Substitutions in a nanobody against a DUF5615 domain-containing protein

The starting design is a 121-residue nanobody, modelled against the C-terminal region of a DUF5615 domain-containing protein from a Chloroflexota bacterium. All structures and outcomes here are computed predictions, with no experimental check.

Target sequence: MKIYLDDCAYSKRLKRQLEAAGHQVQTPFDAGLSGQPDDVHLGYAAEHGWALLTYNADDFITLHEQSSAHAGLLIVCQDADMTKNMRYADIVQVVQNLAASDVPIAGQLYVLNYWKW

Starting design: QVQLVESGGGLVQAGGSLRLSCTASGYTSSIVGMAWYRQAPGKERELVAAIFRNGRTNYADSVKGRFTISRDNTKNTVSLQMDSLKPEDTAVYYCNARVLSRTRGYPEEFWGQGTQVTVSS

A model of the two together, with the target as the first chain:
Amino acid sequence: MKIYLDDCAYSKRLKRQLEAAGHQVQTPFDAGLSGQPDDVHLGYAAEHGWALLTYNADDFITLHEQSSAHAGLLIVCQDADMTKNMRYADIVQVVQNLAASDVPIAGQLYVLNYWKW
Amino acid sequence: QVQLVESGGGLVQAGGSLRLSCTASGYTSSIVGMAWYRQAPGKERELVAAIFRNGRTNYADSVKGRFTISRDNTKNTVSLQMDSLKPEDTAVYYCNARVLSRTRGYPEEFWGQGTQVTVSS
């Protein structure tokens, strides 16, 4: 899967683990878009066919409700109980599970936490 | 809107085999994956094996190499072949299906009634 990690989700380790699992990964830094607002990131990702992965659920849900013209939104929800949060290996696994489900990605919003199997 | 019916449970001696079957009916075209869970008395329900729409499988570490999940050509029936059974495999086994809901982001889960597997020593 082609994945755009937004700034709040970016980790060198997460990028490496996603790439090791066979995904292509781009970041705002790679795109020259560091520090830009969320709609700019989503617009770039949409234009270039990147599914955008983010921890910033509220802002991207709002953007999705305004327009589904994007290449996919992958939301990782954080819990106040940190023992319930997905580790990087868990995020890689749920992305693989979503891909294995053969569901449409473009134009869709998925909460990855519910794809943990 | 999805109904799951399990079969194939029973009593078997340690080292023996059983084959569980689960048939889905109703609104099955939106099923994105099916799984077997089990629950032993006094324990939490745990995943045993899953099969995704694209045929990928996952297994719990405790059953790898002994259990095999498979799906028929219609994709509405999944089976769990359980070989080299141990007394610790004794549990109620539940079929589970995940269905892509119209609201998106949340797959809905549906459960069977469960089938008892008892492995005697």

Numbering runs sequentially along each chain and follows no antibody scheme. The binder's Tyr37, Leu47, Ala50, Phe52 and Arg98 surround the target's Trp117. In CDR2, Phe52, Arg53, Asn54 and Arg56 cover the end of a target helix and the following loop, between Gln96 and Asp102. Val32 of CDR1 joins Leu100 and Pro107 of CDR3 against target Trp115. Also in CDR3, Tyr106 meets target Tyr114, and Gly105 forms a backbone hydrogen bond with target Leu109.

Each candidate carries substitutions in the binder and is compared with the parent sequence, meaning the best design so far.

1. How should the N58Y candidate rank against the parent sequence? Result: below it in predicted binding. Asn58 in CDR2 only grazes target Gln93, Asn97 and Trp117, and tyrosine finds no lasting partner. Binder Arg56 also leaves target Gln96, and the backbone bond from binder Gly105 disappears. The larger ring may disturb its neighbours while adding nothing itself.

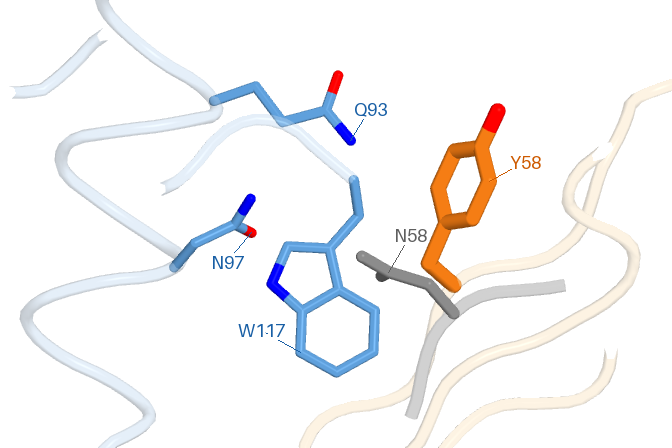
N58Y with target Gln93, Asn97 and Trp117, showing the old side chain in gray, the new in orange and target residues in blue. In every panel, a dashed line is a polar contact in that particular model; a bond that most other predictions lack is treated as absent in the text.

2. How would R53F change engagement with the target? Result: it greatly weakens predicted engagement. Arg53 lies against target Ser101 and Asp102 and hydrogen-bonds to the Asp102 backbone. With phenylalanine, the binder cannot be placed reliably. A nonpolar ring is probably a poor replacement for a flexible, positively charged side chain beside this acidic loop residue.

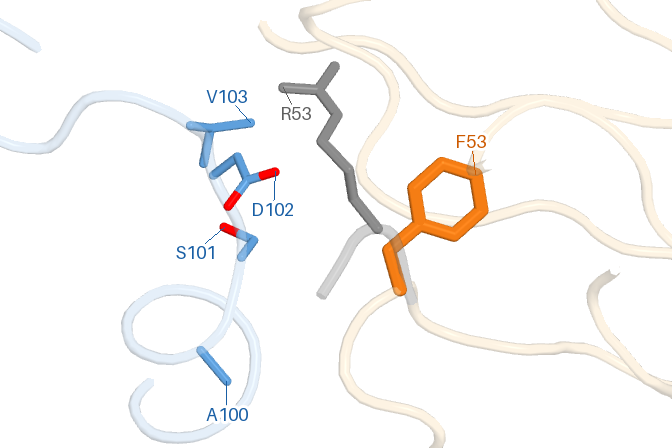
R53F with target Ala100, Ser101, Asp102 and Val103.

3. What is the binding consequence of G33S? Result: sharply reduced binding is predicted. Gly33 in CDR1 brushes target Trp117, and the serine candidate has no dependable binding orientation. Even a small side chain may crowd this spot, or the loop may need a backbone shape that glycine adopts more easily.

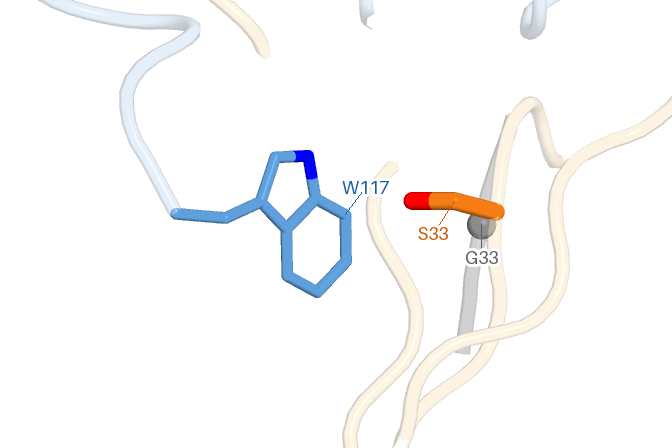
G33S with target Trp117.

4. Is the binder improved by R98L? Result: it appears not; predicted binding is far worse. Arg98 in CDR3 rests against target Trp117 and hydrogen-bonds to the backbone of target Lys116. With leucine, no convincing complex emerges. Leucine is shorter, branched and uncharged, so it plausibly lacks both the reach and the polar tip that suit this end of the target.

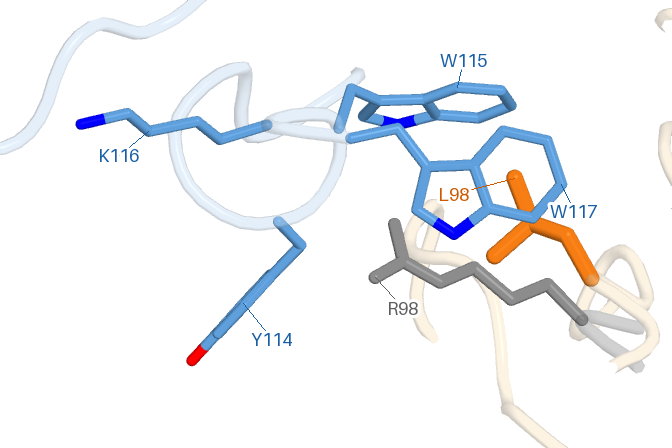
R98L with target Tyr114, Trp115, Lys116 and Trp117.

5. Where should the N58D candidate rank against the parent sequence? Result: above it in predicted binding, so N58D is carried forward. Aspartate keeps asparagine's faint contact with target Gln93 and Asn97 but not Trp117. Binder Val32 loses touch with target Val103, and binder Gly105 loses its backbone bond, so the contacts do not explain the gain. One possibility is that the negative charge helps orient the binder's nearby Arg56.

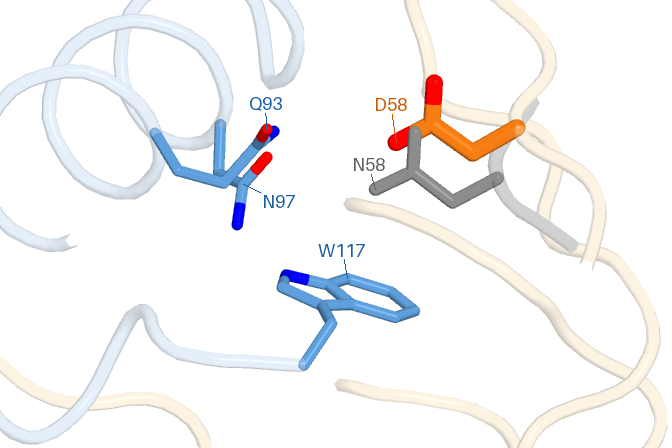
N58D with target Gln93, Asn97 and Trp117.

6. What would R56Q do to engagement with the target? Result: it weakens modelled engagement severely. In the parent sequence, Arg56 lies along Gln96 and Ala100 of the target helix, hydrogen-bonding to Asn97 and the Gln96 backbone. Glutamine retains only the Ala100 contact. Although polar, it seems unable to replace arginine's length and broad, hydrogen-donating tip.

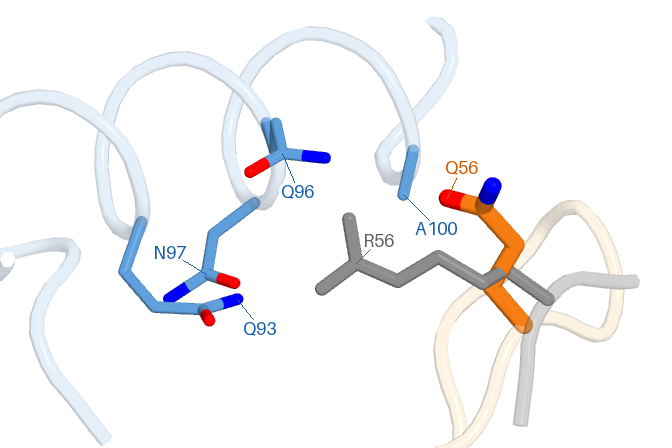
R56Q with target Gln93, Gln96, Asn97 and Ala100.

7. What follows for binding when R53I, R98Y and Y106L are combined? Result: greatly reduced binding is predicted. The arginines that bond to the backbones of target Asp102 and Lys116 are removed, along with the ring that meets target Tyr114, and the binder's placement becomes uncertain. No single substitution can be blamed, although the loss agrees with the earlier results at binder positions 53 and 98.

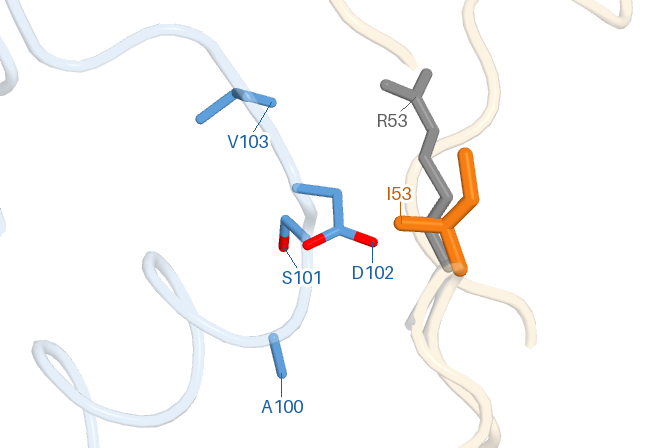
R53I with target Ala100, Ser101, Asp102 and Val103, the candidate overlaid on the earlier design's pose.

8. Do M34T, R98K and G105Y together improve the binder? Result: it appears so; predicted binding improves, and all three enter the parent sequence. Where Gly105 only skims the target strand, Tyr105 settles against target Leu109 and pairs its backbone with that of Val111. Lys98 stays against target Trp117 but lacks arginine's bond to Lys116. Thr34 gives up methionine's slight contact with Trp117, and binder Ala50 also loses contact with that ring. Better coverage of the strand is a plausible cause, but the substitutions are not tested separately.

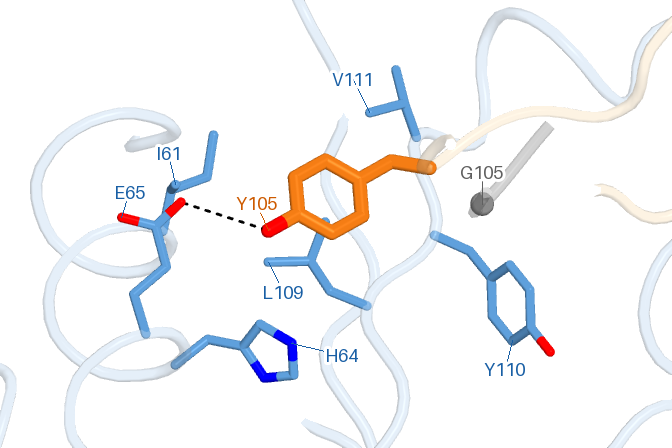
G105Y with target Ile61, His64, Glu65, Leu109, Tyr110 and Val111.

9. How should the L100I candidate rank against the parent sequence? Result: about level in predicted binding, and it is not adopted. Binder Leu100 touches target Val103, whereas isoleucine touches target Tyr110 and Trp115. Moving the side chain's branch appears to exchange one hydrophobic fit for another of similar value.

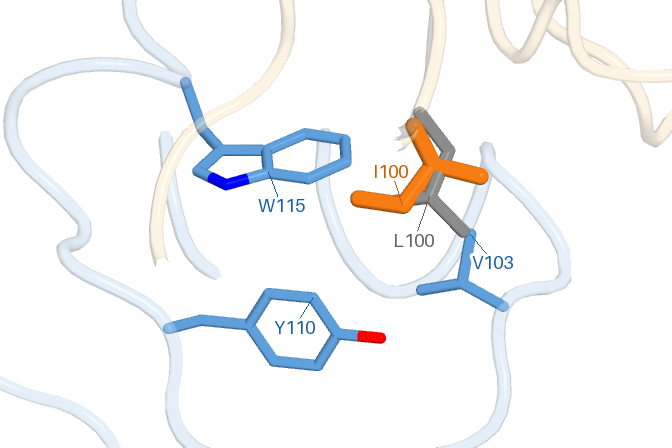
L100I with target Val103, Tyr110 and Trp115.

10. How would S29D alter engagement with the target? Result: it leaves predicted engagement essentially unchanged, and serine stays. Neither residue at this CDR1 position makes a persistent target contact, which probably explains why the added charge matters little. Binder Leu100 picks up target Tyr110 without evident benefit.

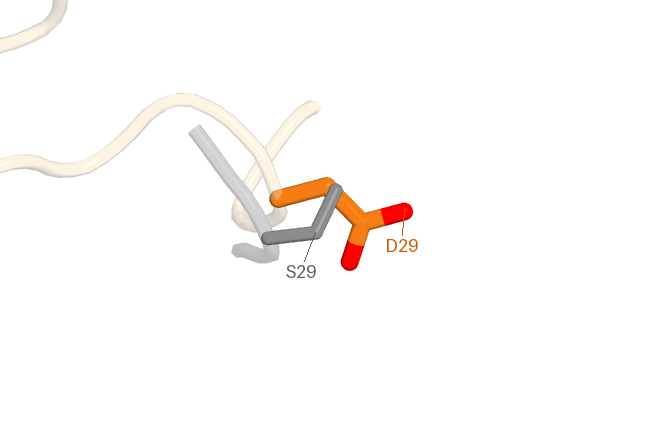
S29D, with no target residue near enough to draw.

11. What does F52Y mean for binding? Result: much reduced binding is predicted. Phe52 sits among target Asn97, Ala100 and Trp117. Tyrosine keeps these contacts and adds hydrogen bonds to Asn97 and Trp117, while binder Lys98 gains a bond to the target Tyr114 backbone. The contacts alone do not explain the loss. Burying a hydroxyl may cost more, through crowding or lost hydration, than its bonds repay.

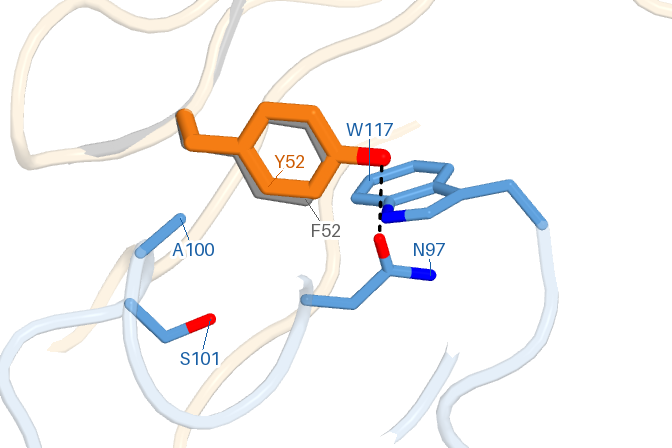
F52Y with target Asn97, Ala100, Ser101 and Trp117.

12. Is the binder improved by V32F? Result: it appears not; modelled binding worsens greatly. Val32 fits against target Ser101, Val103 and Trp115, and phenylalanine trades Val103 for target Leu98. Binder Ala50 regains target Trp117, and binder Tyr105 adds a backbone hydrogen bond to target Trp115. These additions give no hint of the loss, but the ring may be too bulky for a space that suits valine.

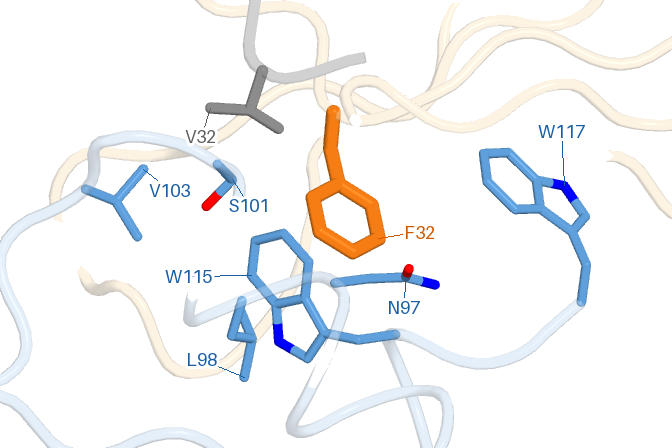
V32F with target Asn97, Leu98, Ser101, Val103, Trp115 and Trp117.

13. Where does the R53H candidate stand against the parent sequence? Result: below it in predicted binding. Histidine still meets target Ser101 and Asp102, but a hydrogen bond to the Asp102 side chain replaces arginine's bond to the backbone. Binder Asn54 adds a backbone bond to Asp102, and binder Ala50 returns to target Trp117. Histidine's polarity may preserve a fit that phenylalanine cannot, without matching arginine's reach or reliable positive charge.

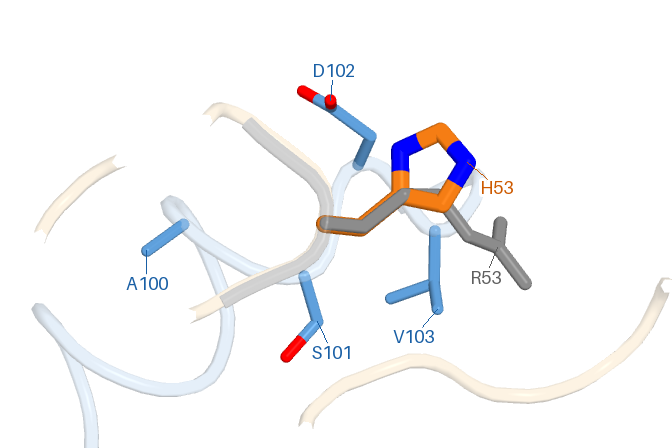
R53H with target Ala100, Ser101, Asp102 and Val103.

14. How would R56F affect engagement with the target? Result: it weakens predicted engagement. Like glutamine, phenylalanine keeps only target Ala100, losing arginine's packing with Gln96 and its hydrogen bonds to the target helix. Since both a polar and an aromatic replacement fall short, the position seems to need length and hydrogen bonding together.

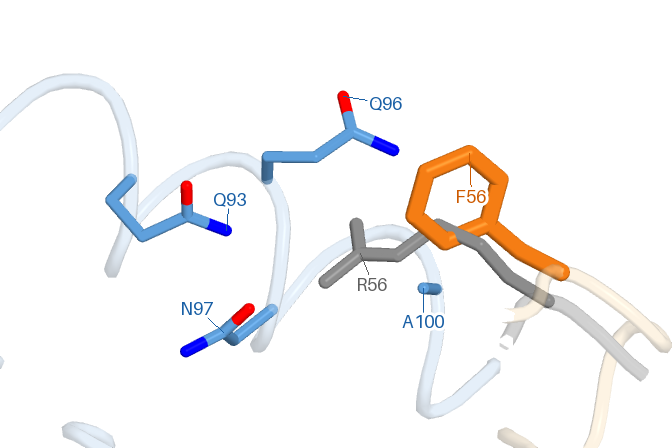
R56F with target Gln93, Gln96, Asn97 and Ala100.

15. What is the binding consequence of Y106W? Result: enhanced binding is predicted, and Y106W joins the parent sequence. Both rings lie against target Tyr114, but tryptophan's broader face may cover it better. Binder Lys98 also gains a hydrogen bond to the Tyr114 backbone. That bond appears with F52Y too, so it does not guarantee an improvement.

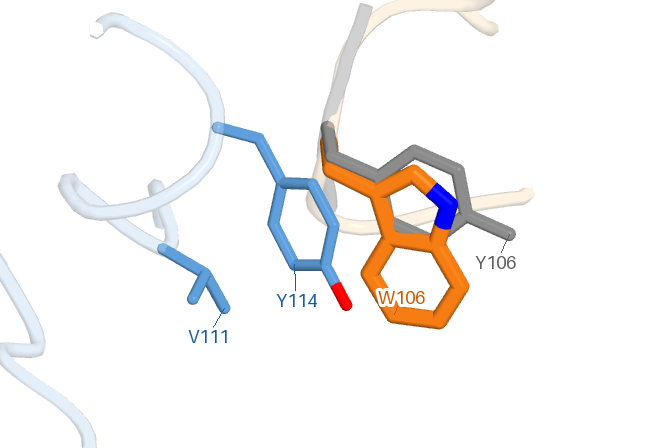
Y106W with target Val111 and Tyr114.

16. Do F52Y, K98G and Y105L together improve the binder? Result: it appears not; predicted binding is much worse, and the binder shifts on the target. In the parent sequence, Tyr105 touches target His64 and Leu109 and hydrogen-bonds to Glu65 and the Val111 backbone, whereas leucine merely grazes target Tyr114. Gly98 loses lysine's bond to Tyr114 and most of its contact with target Trp117. Tyr52 bonds to target Asn97 and the Trp117 backbone but leaves Ala100. Binder Leu100 gains target Tyr110, while binder Arg53 loses its bond to target Asp102 and binder Arg56 its packing with target Gln96. F52Y is unfavorable alone, but each substitution's share here is unknown.

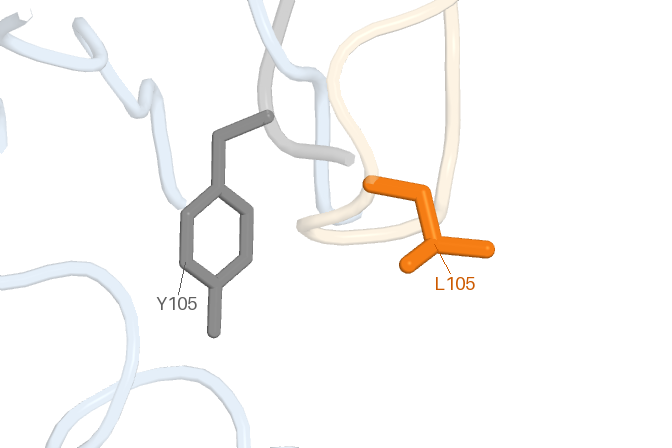
Y105L with the earlier binder overlaid on the new pose and no target residue near enough to draw.

17. How should the Y105P candidate rank against the parent sequence? Result: far below it in predicted binding. Proline rests against target Leu109 and Val111 and keeps the backbone bond to Val111, but it no longer reaches His64 or Glu65. Binder Ala35 gains contact with target Trp117, while binder Lys98 loses its bond to target Tyr114. Holding the strand seems insufficient: tyrosine's reach to the neighbouring helix probably matters, and proline may also constrain CDR3.

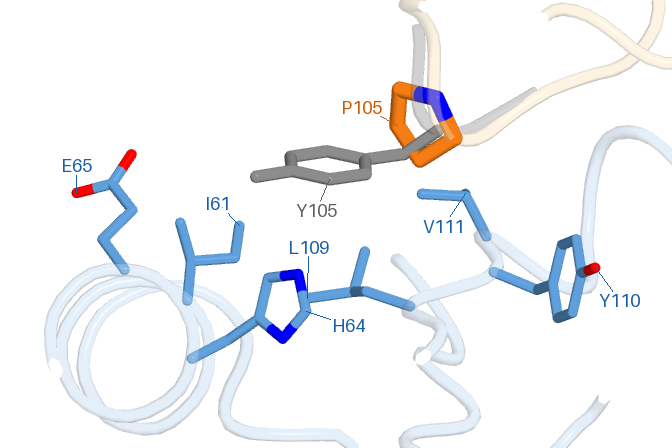
Y105P with target Ile61, His64, Glu65, Leu109, Tyr110 and Val111.

The best design overall is candidate 15, which carries M34T, N58D, R98K, G105Y and Y106W. It is predicted to bind far better than the starting design, and its interface is modelled with confidence.

Final design: QVQLVESGGGLVQAGGSLRLSCTASGYTSSIVGTAWYRQAPGKERELVAAIFRNGRTDYADSVKGRFTISRDNTKNTVSLQMDSLKPEDTAVYYCNAKVLSRTRYWPEEFWGQGTQVTVSS

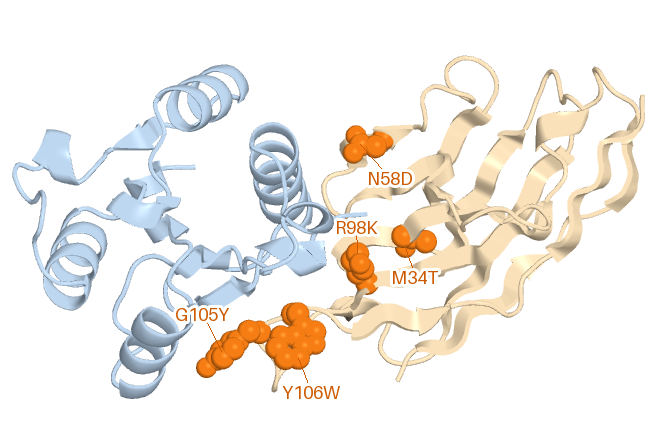
The whole final complex, with the target in pale blue, the binder in pale orange and side chains that differ from the start as orange spheres.

The predictions favor a binder that encloses target Trp117 with Tyr37, Leu47, Ala50, Phe52 and a long, positively charged residue at position 98. Nearby, they favor keeping the binder's Gly33 and compact Val32. Along the target helix and loop from Gln96 to Asp102, they prefer arginine at binder positions 53 and 56, with the Asn54 backbone bonded to target Ala100. At binder position 58, aspartate fares better than asparagine, and tyrosine worse.

In CDR3, the favored arrangement has Tyr105 spanning the target strand and the helix bearing His64 and Glu65, with binder Trp106 and Pro107 against target Tyr114. Binder position 100 accepts leucine or isoleucine, and position 29 accepts serine or aspartate.

The predictions argue against adding bulk at binder positions 32 and 33, adding a hydroxyl at 52, replacing the arginines at 53 and 56, or using leucine at 98 or proline at 105. At this site, an extra contact or hydrogen bond is not enough reason to expect stronger binding.